A binder at this site on human myosin phosphatase Rho-interacting protein (MPRIP) must reconcile several kinds of chemistry. The target's strands offer backbone hydrogen-bonding groups among aromatic and aliphatic side chains, its helices add nonpolar surface, and one loop places acidic residues directly beside a methionine and a proline. Covering such a surface means shielding the greasy parts from water without leaving polar groups buried and unpaired.

The target sequence is: KPIYGGWLLLAPDGTDFDNPVHRSRKWQRRFFILYEHGLLRYALDEMPTTLPQGTINMNQCTDVVDGEGRTGQKFSLCILTPEKEHFIRAETKEIVSGWLEMLMVYPR

The starting binder, a nanobody, is: EVQLVESGGGLVQPGGSLRLSCAASGFVFSDYTMAWYRQAPGKGRELVARIYSKGNTYYADSVKGRFTISRDNAKNTLYLQMNSLRPEDTAVYYCAAKAYQGRIDYTEDAYDYWGQGTLVTVSS

Residues are numbered sequentially along each chain, rather than by an antibody scheme. All structures here are models, and whether an edit strengthens, weakens or maintains binding is computed rather than measured.

Trial 1 makes the edits G102N and Y106L in CDR3 of the starting design. G102 forms a backbone-to-backbone hydrogen bond with target G5, and Y106 rests against target P2 and P48. The variant underperforms the start in silico and is set aside. It cannot be placed reliably on the target, so its contacts are unknown. Asparagine may crowd the close backbone approach, or leucine may cover the prolines less well than a ring, but the two effects cannot be separated.

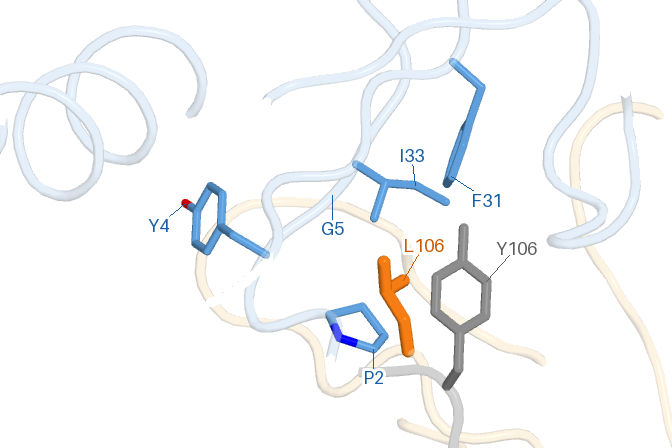
Y106L is shown with target P2, Y4, G5, F31 and I33, with the old side chain in gray, the new one in orange and target residues in blue. Throughout, dashed lines are the polar contacts of just the one model drawn; only those that persist from model to model count as bonds in the text.

Trial 2 combines S53R in CDR2 with Q101K in CDR3. S53 hydrogen-bonds to target E46, while Q101 lies against target G6 and I95 and hydrogen-bonds to target W99. In silico, the pair underperforms the running best, which remains the start. No dependable model of the complex emerges. Arginine could complement the glutamate's charge, but may be too long to replace a serine already within bonding distance; the lysine could equally be responsible.

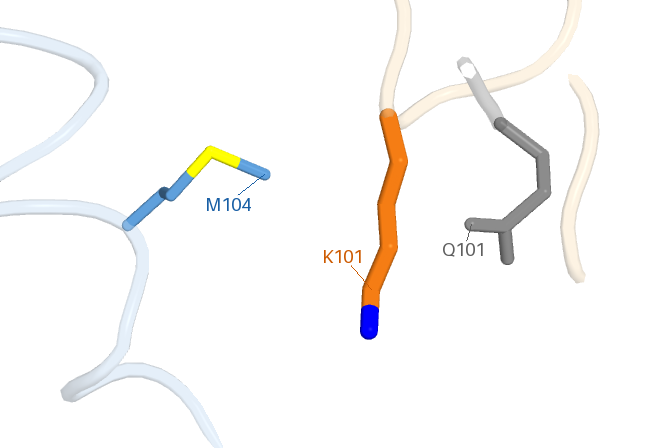
Q101K is shown with target M104.

Trial 3 introduces two histidines, K54H and Q101H. In CDR2, K54 lies against target D45 and forms a salt bridge with it, while Q101 meets target G6, I95 and W99. This variant also underperforms in silico and is dropped. Its binding geometry is uncertain. A mostly neutral histidine would probably give up the salt bridge, though neither edit is tested alone.

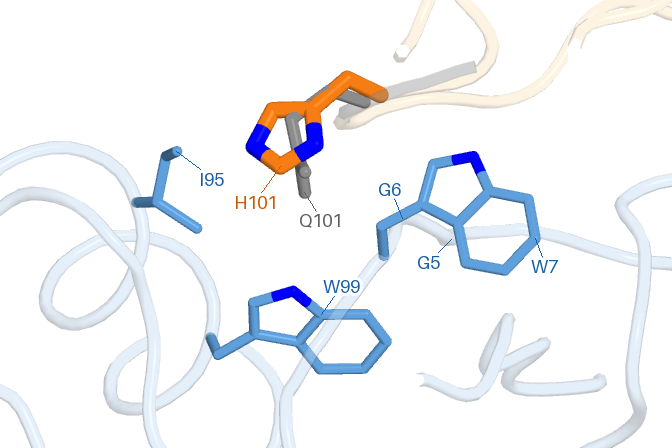
Q101H is shown among target G5, G6, W7, I95 and W99.

Trial 4 pairs A99L with Q101R in CDR3. A99 has no persistent contact with the target, whereas Q101 spans target G6 on the strand and target I95 and W99. Together the edits outperform the start in silico, and both enter the running best. L99 grazes target W7, R101 lies against target I95, and binder I104 loses its backbone hydrogen bond to target I3. Leucine and the hydrocarbon stem of arginine may supply useful nonpolar surface, but the contacts neither clearly explain the gain nor assign it to one edit.

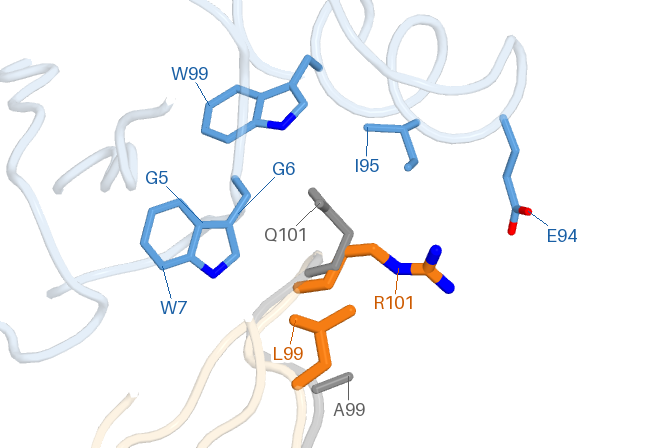
Q101R and A99L are shown with target G5, G6, W7, E94, I95 and W99.

Trial 5 makes the edit I104K, at a CDR3 residue that nestles against target P2, Y4, G5 and I33. The variant underperforms the running best by a wide margin in silico, so isoleucine stays. No trustworthy bound arrangement is found. The likely cost is that of stripping water from a charged amine in a largely nonpolar patch.

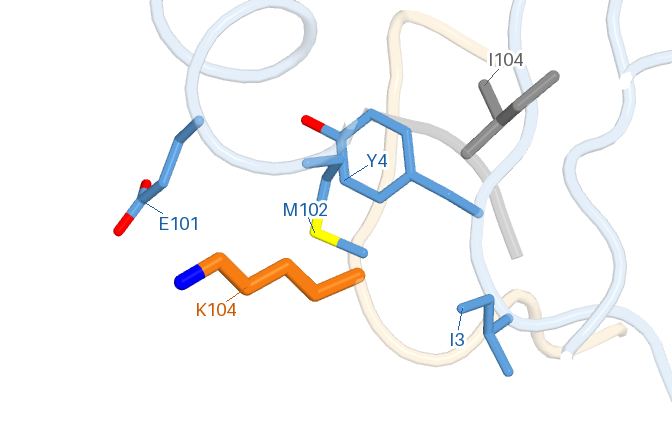
I104K is shown with target I3, Y4, E101 and M102.

In trial 6, N56G removes a CDR2 side chain that leans on target M47. The result greatly outperforms the running best in silico and replaces it. G56 only brushes the methionine, and binder K54 loses a contact with target L44, so added contact does not account for the gain. Glycine may let the loop adopt a more comfortable turn, or spare a polar amide from partial burial.

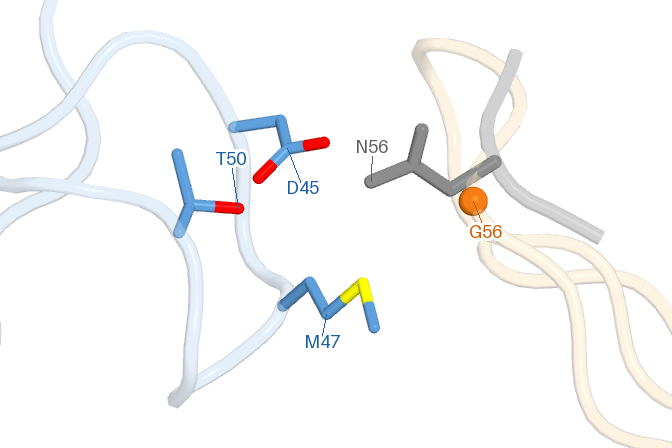
N56G is shown beside target D45, M47 and T50.

Trial 7 tests K54W, where the lysine still lies against target D45, though now without a salt bridge. In silico the edit underperforms heavily, and it is not kept. W54 touches target W7 and D45 and hydrogen-bonds to target E46, and binder I104 reaches target F31. However, binder D31 loses both its contact with target W7 and its salt bridge to target R29, and binder T33 loses its hydrogen bond to target E46. The indole appears to win its contacts by displacing CDR1.

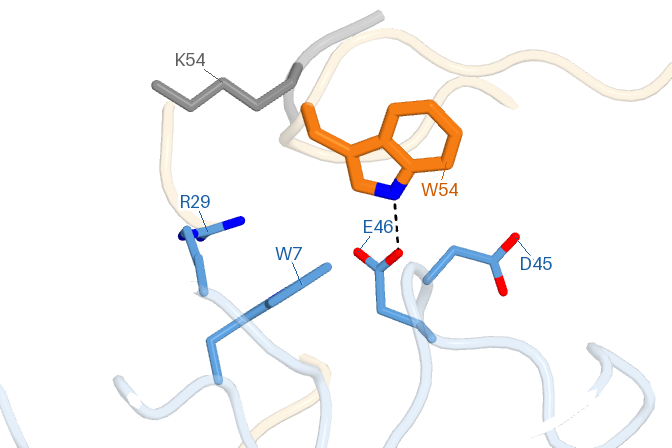
K54W is shown with target W7, R29, D45 and E46.

Trial 8 applies K54G to the same lysine beside target D45. This variant outperforms the running best in silico and is carried forward. G54 makes a backbone hydrogen bond with the aspartate, and binder Y52 gains contact with target P48. Removing the side chain plausibly lets CDR2 settle closer to the acidic loop, which seems to be worth more than a nearby positive charge.

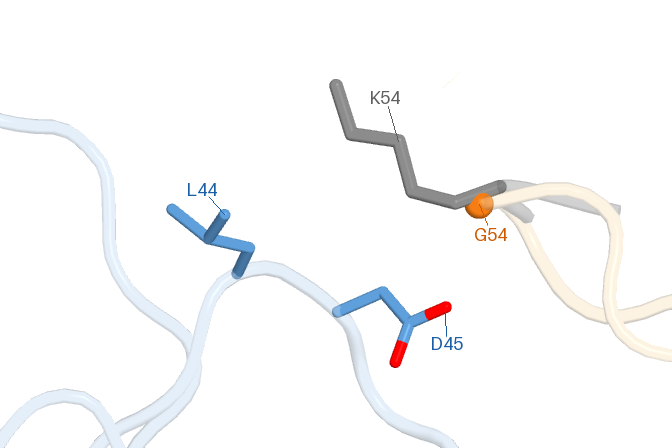
K54G is shown beside target L44 and D45.

Trial 9 makes the edit G54Y, replacing the glycine that hydrogen-bonds to target D45. The tyrosine variant underperforms sharply in silico, and glycine is retained. The complex has no reliable geometry. Read alongside tryptophan and lysine, the result suggests that this position has little room, especially for a rigid ring.

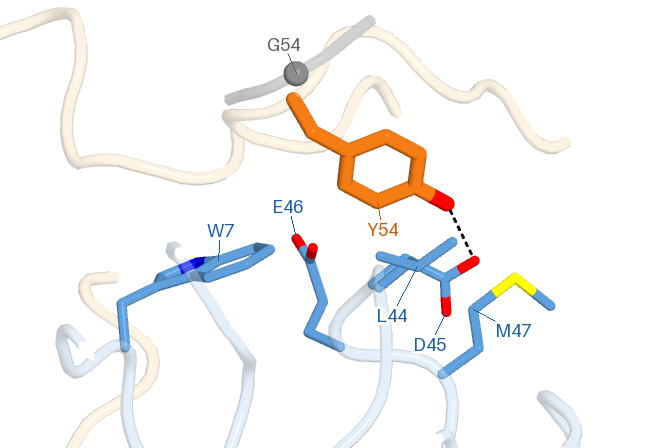
G54Y is shown with target W7, L44, D45, E46 and M47.

Trial 10 turns to CDR1 with V28S, at a valine that makes no lasting contact with the target. The variant roughly matches the running best in silico and is not adopted. S28 likewise finds no steady partner. Elsewhere, binder S30 gains a hydrogen bond to target R29 and binder Y52 loses contact with target P48, changes that may be minor or may offset each other.

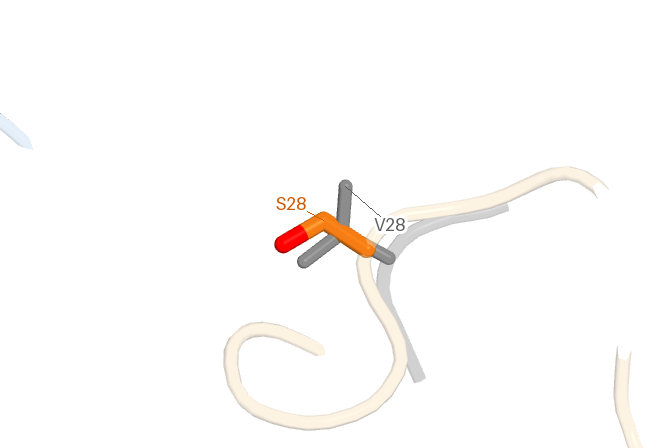
V28S is shown, with no target residue close enough to be drawn.

Trial 11 replaces the same unengaged valine through V28T. Performance in silico is essentially unchanged, and the running best stands. T28 does not engage the target either, while binder D31 comes near the like charge of target E91 and binder Y52 loses target P48. Threonine, like serine and valine, is probably too short to reach across.

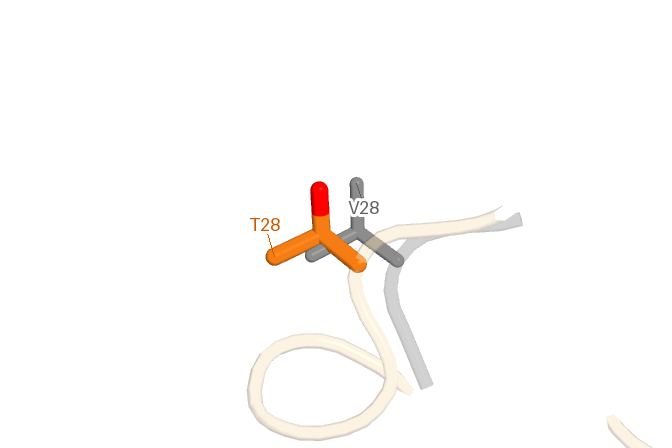
V28T is shown, with no target residue within drawing range.

Trial 12 makes the edit V28R, again at the valine with no steady partner. The variant slightly outperforms the running best in silico and succeeds it. R28 forms a salt bridge with target E91 and lies against target R29, while binder Y52 loses target P48. The long side chain reaches a complementary charge, but repulsion from the target's arginine may limit the benefit.

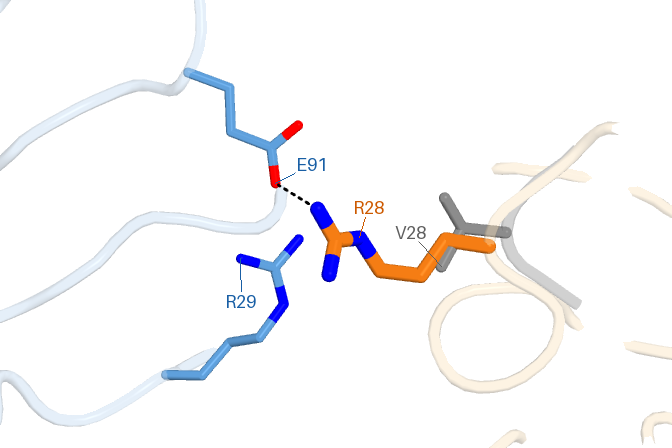
V28R is shown with target R29 and E91.

Trial 13 tests R101Y, at the arginine resting on target I95. In silico it underperforms by a large margin, and arginine is kept. With no credible placement of the binder, the reason is conjectural: a stiff ring may fit between strand and helix less readily than a flexible chain. Flexibility is no guarantee, however, since the earlier pair containing lysine here also underperforms.

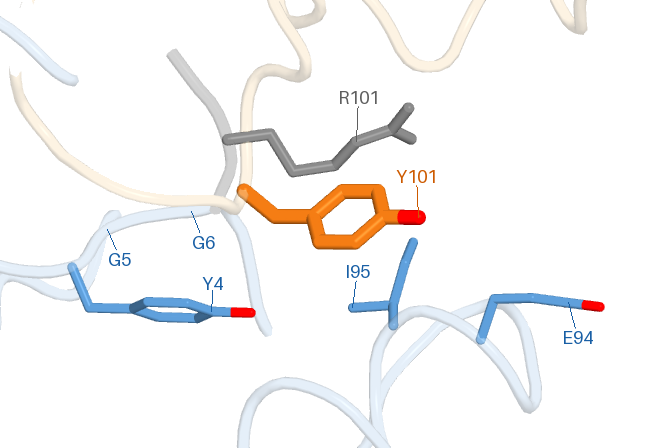
R101Y is shown with target Y4, G5, G6, E94 and I95.

Trial 14 combines Y52K with I104L. In CDR2, Y52 covers target E46 and M47, while I104 now touches target P2, Y4 and G5. The pair underperforms severely in silico and is discarded. Its contacts cannot be assigned with confidence. Lysine may cover methionine poorly, or leucine's different branching may misfit the strand surface, and either could explain the result.

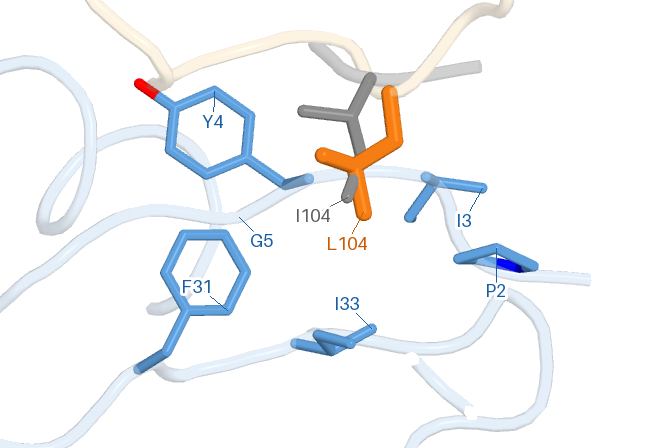
I104L is shown with target P2, I3, Y4, G5, F31 and I33.

The best design overall is that of trial 12, carrying V28R, K54G, N56G, A99L and Q101R. It far outperforms the start in silico, and its interface is predicted with confidence.

Its sequence is: EVQLVESGGGLVQPGGSLRLSCAASGFRFSDYTMAWYRQAPGKGRELVARIYSGGGTYYADSVKGRFTISRDNAKNTLYLQMNSLRPEDTAVYYCAAKLYRGRIDYTEDAYDYWGQGTLVTVSS

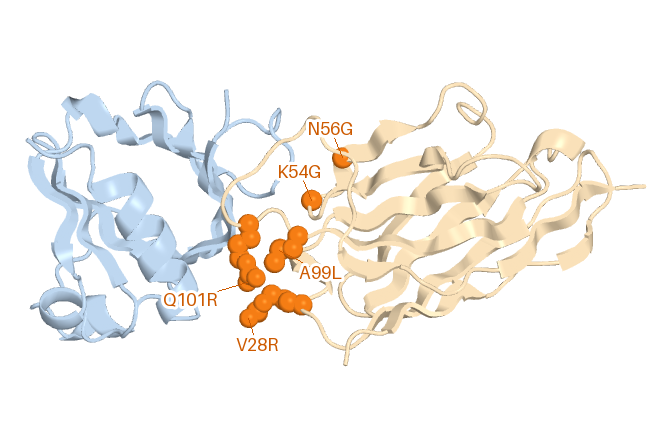
The final complex is shown with the target in pale blue, the binder in pale orange and the side chains that differ from the start as orange spheres.

The predictions favor a binder whose CDR3 lies close along the target strand, with G102 bonded to the backbone of target G5 and a nonpolar I104 against target P2, Y4 and G5. Around them, R103 covers target Y4 and M102, and Y106 covers target P2, I33 and P48. Arginine at binder position 101 meets target I95, although its advantage over glutamine is seen only together with binder L99.

At the acidic loop, the models favor small hydroxyl-bearing residues, binder T33 and S53, to hydrogen-bond with target E46, an aromatic Y52 over target M47, and glycines at binder positions 54 and 56. In CDR1, D31 touches target W7 and pairs with target R29, and R28 adds a little, probably by reaching target E91. The predictions argue against large rings at binder position 54, tyrosine at 101 and lysine at 104, and against new contacts that come at the expense of the existing polar network.